The target is a protein kinase domain-containing protein from Bacillaceae.

Target sequence: MSDNHKKKKRLKKRRFLTKQERQLIERWVSQMGNYPLDTPYQKMKIAEQIMQLPYKMIGNGLNRMVFDLGNGYVLKVAVSGIGLTSNKKEYTLYHSCHKEIRPFLCPVLEMGEGWIVMKKVKRKAAININNLISLVMLSSTFYRNGILPVDLRLDNVALSTENKMIVIDYGLFIAL

Starting minibinder sequence: MEALINEIREAAKDNPEWQERLEKAFPKLRKKPDKDAVIVALFIVRNAFTYVDDPEELEIVLDFLELFANS

A model of the two together, with the target as the first chain:
């Protein structure tokens, strides 16, 4: 009883970002709509200046920046309204919606205003015949479970240490 | 299915060798009984031609499509 209660309490307390880091991300998110004429590169630079996060950026696109937290996790920060929606979609799909497909989704551990923390799965799926076959099978699995994997491609997956194909970018998936 | 085939044709329009390989594969794909699997495979190939810049990697994607068509 008490040992189980103690484990539950400790699992609830883990935080990946400091209060200051979360506040800086929130400041950026509150201001990101102020740059409608800026290119994605210009917005990224402004976001970096506002947030001044001590983490290396390892990826970016039109909608989100990805930072390596250095501890086996990544931080995804929105740079657009689509990025905000993508963060919510990844959190919701992972935690609530489709238990049969959850093993194929990269774990999302935490979500806040404008950001999520996702497990870092870093082994890339190279373009080869075996990985393309695996991608067809994976896409078919999502489809049969009522999820339309709209933008699924090999750069949106990674390989686990057990060579299991895991989706690492599912923010545009549509639950039917 | 035909919309995805047309997008792949457009993406390969400047490569006669790719055009020839694709046009041999498309009739075989149309004959396959699992139409959902064909649509998924074509979708993956279309996405590769959209996002992959390396022509050697696209050759592998074509190898995949041919293997799938013949399976």
């Amino acid at each position: 009883m008490s040992d189980n209660h103690k484990k539950k309490k400790r699992l609830k307390k883990r935080r990946f970002l400091t209060k200051q880091e979360r506040q800086l991300i929130e400041r950026w998110v509150s201001q990101m709509g102020n740059y409608p004429l800026d290119t994605p590169y210009q917005k990224m630079k402004i976001a970096e200046q506002i947030m001044q996060l001590p983490y290396k950026m390892i990826g970016n696109g039109l909608n989100r920046m990805v930072f390596d937290l250095g501890n086996g996790y990544v931080l995804k920060v929105a740079v657009s309204g689509i990025g905000l929606t993508s963060n919510k979609k990844e959190y919701t799909l992972y935690h609530s919606c489709h238990k049969e497909i959850r093993p194929f989704l990269c774990p999302v551990l935490e979500m806040g205003e404008g950001w999520i923390v996702m497990k870092k799965v870093k082994r890339k799926a190279a373009i080869n015949i075996n990985n393309l076959i695996s991608l067809v099978m994976l896409s078919s699995t999502f489809y049969r479970n009522g999820i339309l994997p709209v933008d699924l491609r090999l750069d949106n997956v990674a390989l686990s240490t057990e060579n299991k194909m895991i989706v690492i970018d599912y923010g545009l998936f549509i639950a039917l | 299915m035909e919309a995805l085939i047309n997008e792949i044709r457009e993406a390969a329009k400047d490569n006669p060798e790719w055009q020839e390989r694709l046009e041999k594969a498309f009739p075989k794909l149309r004959k396959k009984p699992d139409k959902d699997a064909v649509i998924v495979a074509l979708f993956i190939v279309r996405n590769a031609f959209t996002y992959v810049d390396d022509p050697e990697e696209l050759e592998i994607v074509l190898d995949f499509l041919e293997l799938f068509a013949n399976s």

Every structure and binding effect described here is predicted by computation rather than measured.

What is the predicted binding consequence of mutating the binder from A to Y at position 48?

Improvement. A48, in helix 3, has no steady contact with the target. Y48 lies against target I127, L132 and R153 and hydrogen bonds to the backbone of L154, although binder V52 loses touch with I127. Tyrosine probably suits this site because its ring covers nonpolar surface while its hydroxyl can reach a backbone partner. This mutant becomes the parent sequence, on which further mutations are made.

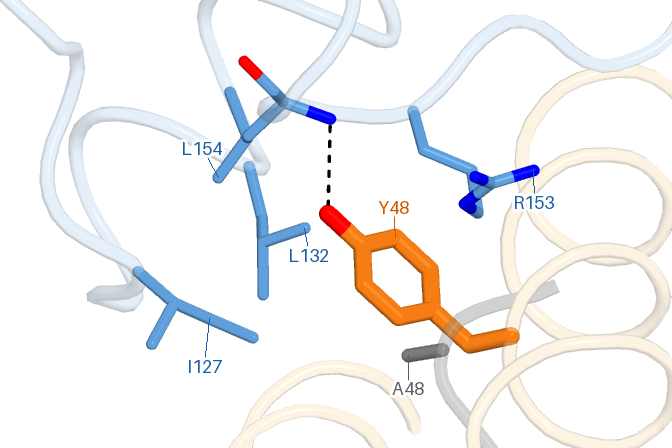
A to Y at position 48, with the old side chain gray, the new one orange, and target I127, L132, R153 and L154 blue. Here and below, any dashes link polar atoms that lie close in one sampled model; some don't hold up in repeat predictions, and the text doesn't count them.

Is the interaction with the target likely to be reinforced by L to P at position 67?

No, it is predicted to be severely undermined. L67, in helix 4, only grazes target I129, yet the mutant cannot be placed reliably on the target. Proline lacks the backbone hydrogen that a helix relies on, so the damage probably comes from distorting the binder itself. The parent sequence stays.

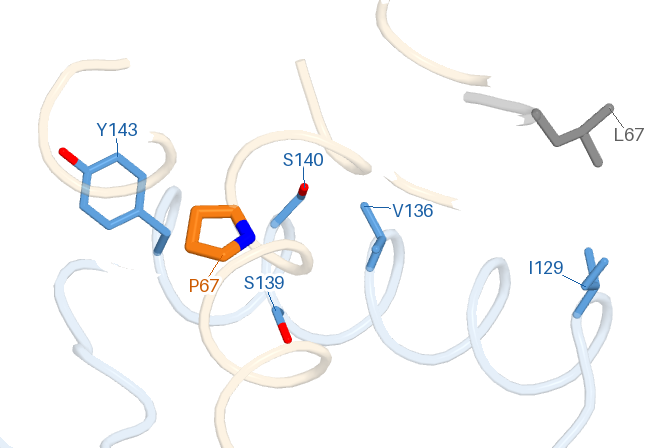
L to P at position 67, overlaid on the parent's pose, with target I129, V136, S139, S140 and Y143.

How would I to F at position 44, together with Y to E at position 51, change the binder's engagement with the target?

The pair greatly weakens predicted engagement and is dropped. In the parent's helix 3, I44 rests on target L135 and V136, and Y51 on target D151; the mutant has no dependable bound arrangement. Phenylalanine may crowd its site and glutamate may repel D151, but their effects cannot be separated.

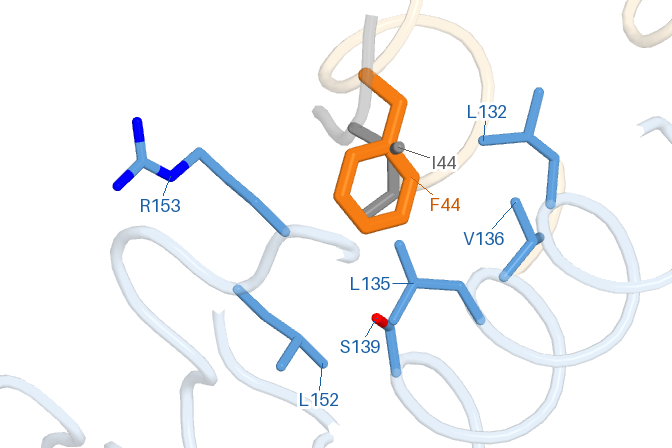
I to F at position 44, with target L132, L135, V136, S139, L152 and R153.

What is the expected affinity change for V to S at position 40?

An increase. V40, in helix 3, presses on target V136 and S139, whereas serine only brushes these and S140. The gains appear nearby: binder A41 now meets V136, and binder I44 adds target S139 and L152. Removing valine, which branches close to the backbone, may let the helix settle better against the target. This mutant is the new parent sequence.

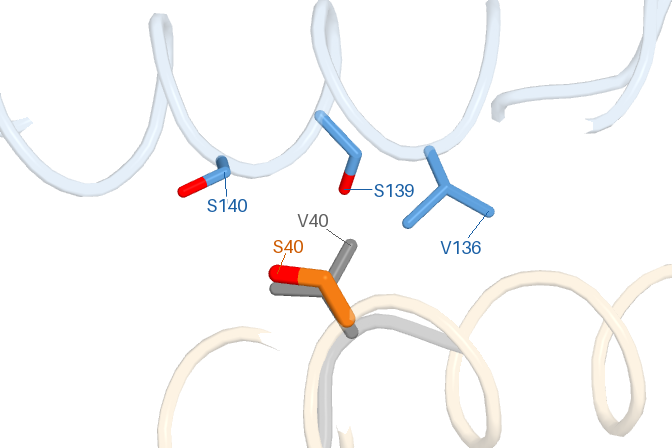
V to S at position 40, with target V136, S139 and S140.

What, in brief, does V to W at position 61 do to predicted binding?

It brings a steep decline. V61, in helix 4, touches target L132, and with tryptophan there no convincing complex emerges. Both side chains are hydrophobic, so the likely problem is a lack of room for the large ring. The parent sequence keeps V61.

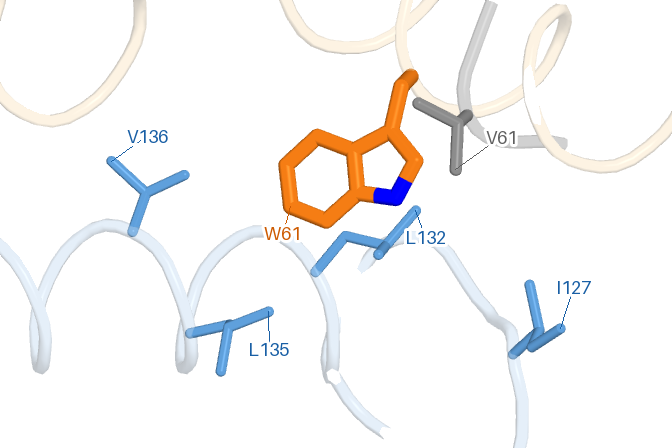
V to W at position 61, with target I127, L132, L135 and V136.

Is I to N at position 44 likely to reinforce the interaction?

No, the modelled interaction is badly undermined. I44 nestles among target L135, V136, S139 and L152. Asparagine offers only a hydrogen bond to S139, and binder V61 also loses target L132. A polar bond apparently cannot replace the packing in this largely hydrophobic site, and I44 is retained.

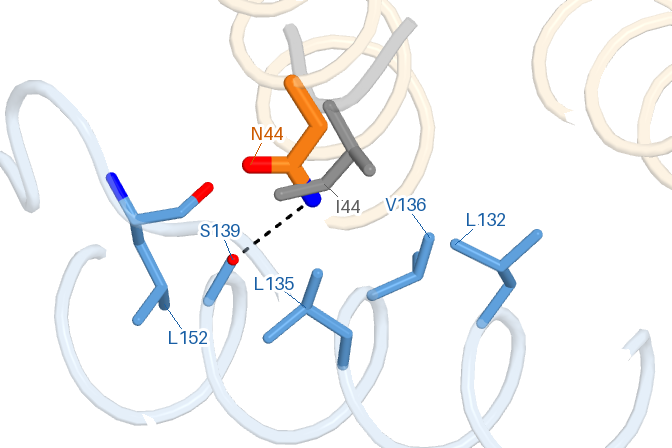
I to N at position 44, with target L132, L135, V136, S139 and L152.

How would A to W at position 41 alter engagement?

It weakens computed engagement. Either residue at this helix 3 position touches target V136. With tryptophan, however, binder Y48 loses target I127, and binder F64 trades target I133 and V136 for N128. The added bulk seems to displace other side chains from their hydrophobic partners, and the mutation is not kept.

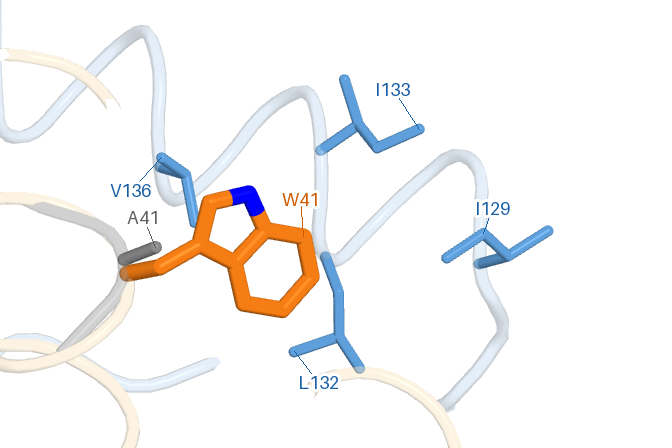
A to W at position 41, with target I129, L132, I133 and V136.

What affinity change is expected from A to L at position 37 combined with Y to K at position 51?

An increase. Both lie in helix 3. A37 skims target V136, and leucine extends that light contact to M137 and S140. Y51 rests against target D151 and R153, which lysine only brushes. Meanwhile binder N47 gains target R153, and binder F43 loses target V150. Leucine may add some hydrophobic cover and lysine may complement the charge of D151, but neither can be credited alone. Both enter the parent sequence.

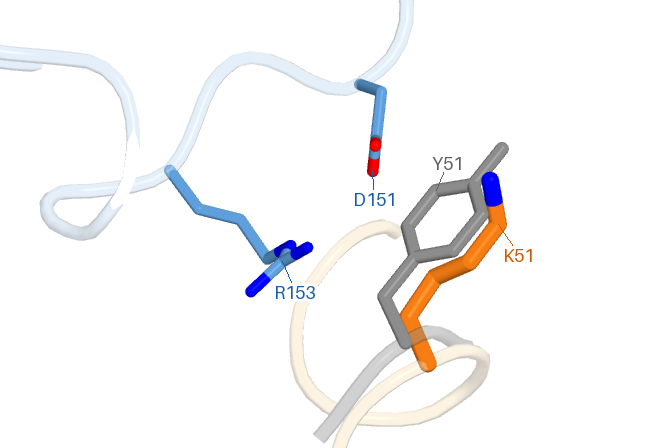
Y to K at position 51, with target D151 and R153.

What is the predicted binding consequence of D to G at position 36 with S to N at position 40?

Negligible. Position 36, in helix 3, has no lasting target contact with either residue. Binder S40 sits against target S140, while asparagine touches both S139 and S140, hydrogen bonding to the first and to the backbone of the second. These bonds may merely replace bonds to water. The parent sequence is unchanged.

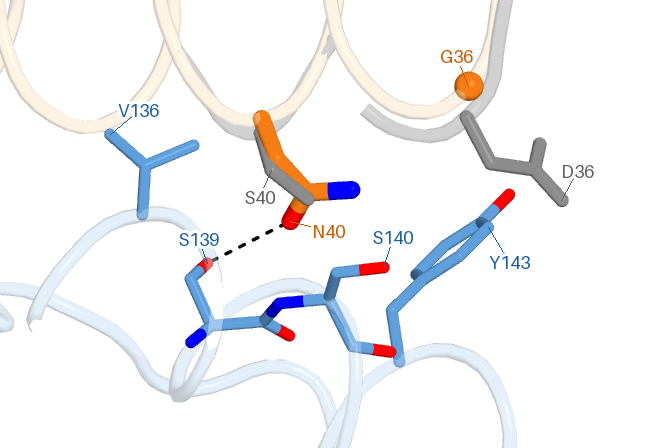
S to N at position 40 and D to G at position 36, with target V136, S139, S140 and Y143.

Is the interaction likely to be reinforced by S to W at position 40?

No, it is predicted to stay much as it is. Tryptophan reaches beyond target S140 to S139, Y143, L148 and P149, but binder A41 loses target V136 and binder I44 loses target S139. There seems to be room for the ring, with its gains perhaps offset by those losses. S40 stays.

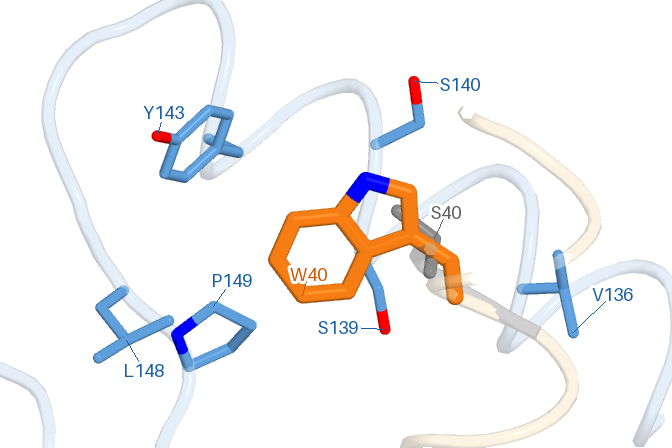
S to W at position 40, with target V136, S139, S140, Y143, L148 and P149.

How would K to R at position 51 change engagement with the target?

It leaves modelled engagement about the same. Lysine lightly touches target D151 and R153, whereas arginine lies against D151 and forms a salt bridge with it, and binder F43 regains target V150. The bridge may do little more than repay the cost of drawing charges out of water. The parent sequence keeps K51.

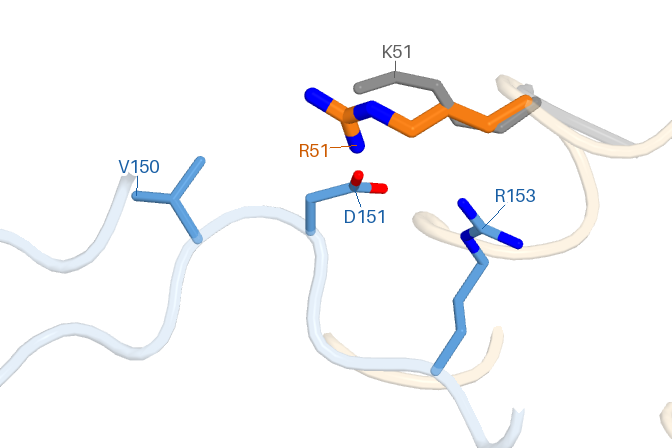
K to R at position 51, with target V150, D151 and R153.

What is the expected affinity change for V to S at position 52?

None to speak of. V52, in the loop after helix 3, leans on target R153, and serine gives up that contact without finding another. The contact therefore seems to contribute little. The mutation is not carried forward.

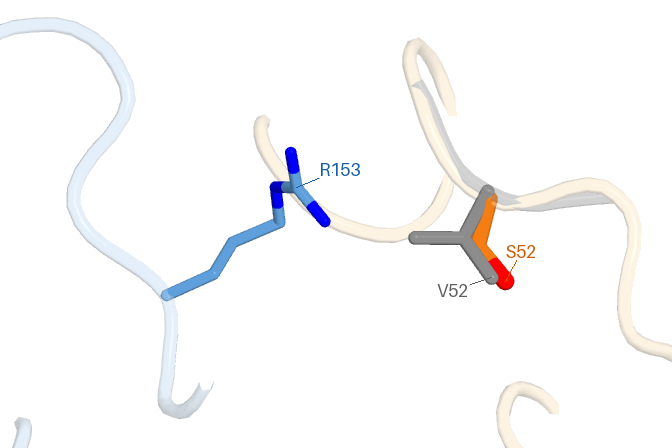
V to S at position 52, with target R153.

Which word describes the computed binding consequence of N to W at position 47?

Decline. N47, in helix 3, touches target D151 and R153 and hydrogen bonds to the backbone of L152. Tryptophan keeps R153 but bonds to D151 instead. Although binder D36 gains target Y143, binder F43 loses target P149, and binder I44 loses target S139 and L152. The compact amide probably allows a closer fit to this target loop, and N47 remains.

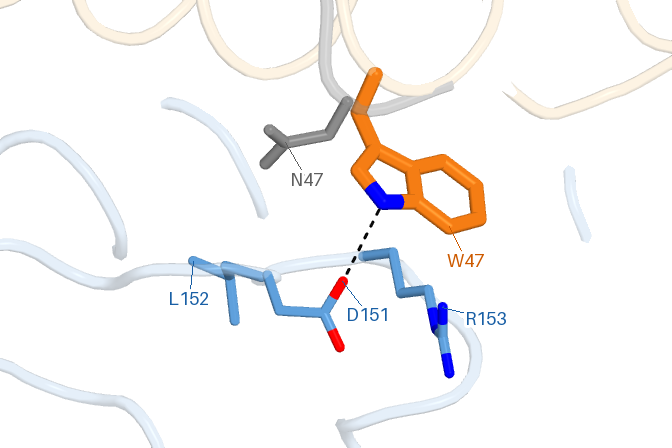
N to W at position 47, with target D151, L152 and R153.

Are D to Y at position 36 and Y to D at position 48 together likely to reinforce the interaction?

No, they are predicted to undermine it. Y36 finds target Y143, where aspartate has no steady partner. D48, however, only grazes target L132 and R153, giving up tyrosine's contact with I127 and its bond to the L154 backbone. Binder S40 gains a hydrogen bond to target S139, binder I44 loses S139, and binder K51 comes near the like charge of target R153. Losing Y48 is the plausible cause, given its earlier benefit, though this pair does not isolate it. Neither mutation is kept.

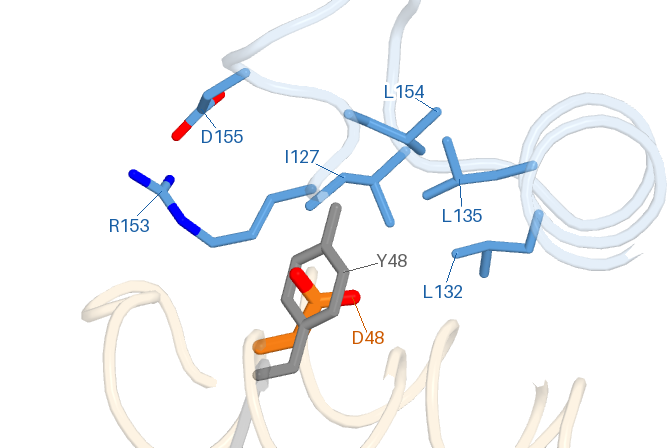
Y to D at position 48, with target I127, L132, L135, R153, L154 and D155.

How would S to M at position 40 plus A to V at position 41 affect engagement?

Predicted engagement is essentially unchanged. Methionine adds target S139 and Y143 to serine's contact with S140, and valine meets target V136 just as alanine does, while binder I44 loses S139. The larger side chains seem to be accommodated without net benefit, and the parent sequence stands.

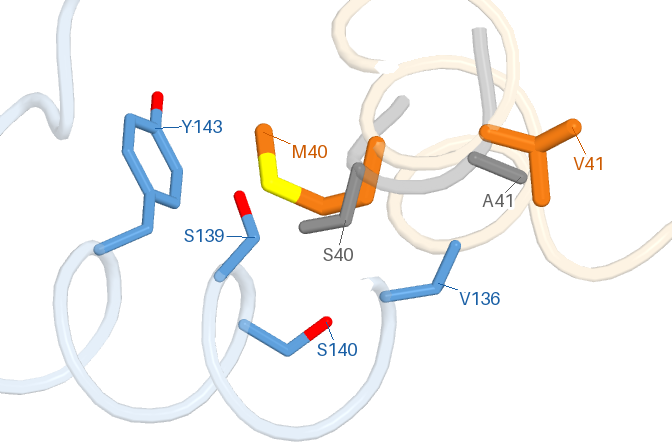
S to M at position 40 and A to V at position 41, with target V136, S139, S140 and Y143.

What affinity change is expected for I to R at position 44 with N to Y at position 47?

A large decrease. Like isoleucine, R44 lies on target L135 and V136, but it meets S139 and the L152 backbone through hydrogen bonds. Y47 touches and bonds to target R153, forfeiting asparagine's bond to L152 and contact with D151. Binder F43 loses target L148 and P149, binder S40 shifts from target S140 to the V136 backbone, and binder D36 gains target Y143. Burying a charge in a hydrophobic site and crowding the loop could both contribute. The mutant is discarded.

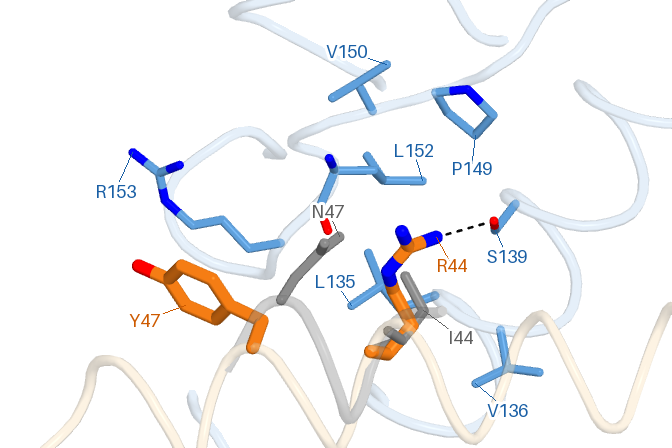
I to R at position 44 and N to Y at position 47, with target L135, V136, S139, P149, V150, L152 and R153.

What is the predicted binding consequence of S to Q at position 71?

Negligible. Neither residue makes steady contact with the target from the binder's C-terminal tail, which probably explains the indifference. S71 is retained.

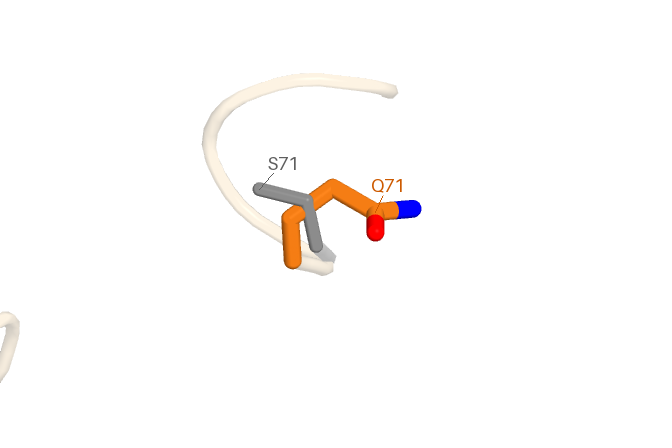
S to Q at position 71, with no target residue near enough to draw.

The best design overall carries A to L at position 37, V to S at position 40, A to Y at position 48 and Y to K at position 51. Its predicted binding ranks far above that of the starting sequence, and its interface is modelled with confidence.

Final sequence: MEALINEIREAAKDNPEWQERLEKAFPKLRKKPDKDLVISALFIVRNYFTKVDDPEELEIVLDFLELFANS

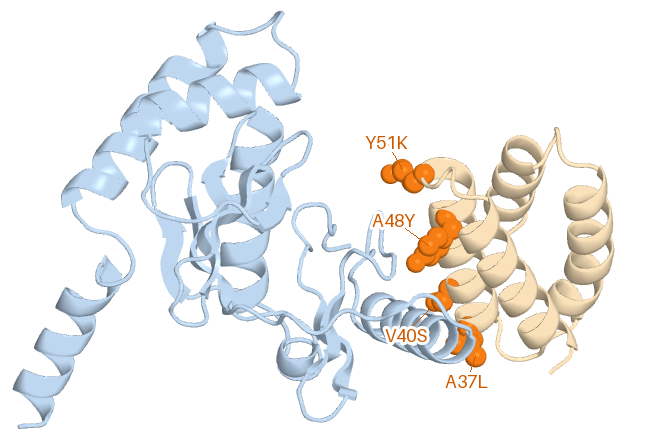
The whole final complex, with the target pale blue, the binder pale orange and the side chains that differ from the start as orange spheres.

The predictions favor a binder that covers the target's hydrophobic surface around I127, L132, L135 and V136 and hydrogen bonds to the loop backbone at L152 and L154. Binder helix 3 does much of this, with an aliphatic isoleucine at 44, a compact amide at 47 and a tyrosine at 48, while F43 rests on target L148 and P149. In helix 4, binder E57 meets target I127, binder I60 meets I127 and N128, and the aromatic binder F64 covers L132, I133 and V136, though none of these is varied here.

At binder position 40, serine is favored over valine, and several larger residues do about as well as serine. Position 41 suits a small side chain. Leucine at 37 and lysine at 51 are favored as a pair, with arginine comparable at 51. The predictions argue against proline within helix 4, tryptophan at 41, 47 or 61, and a polar residue at 44. Extra hydrogen bonds or salt bridges do not by themselves improve predicted binding, least of all when they come at the expense of hydrophobic packing.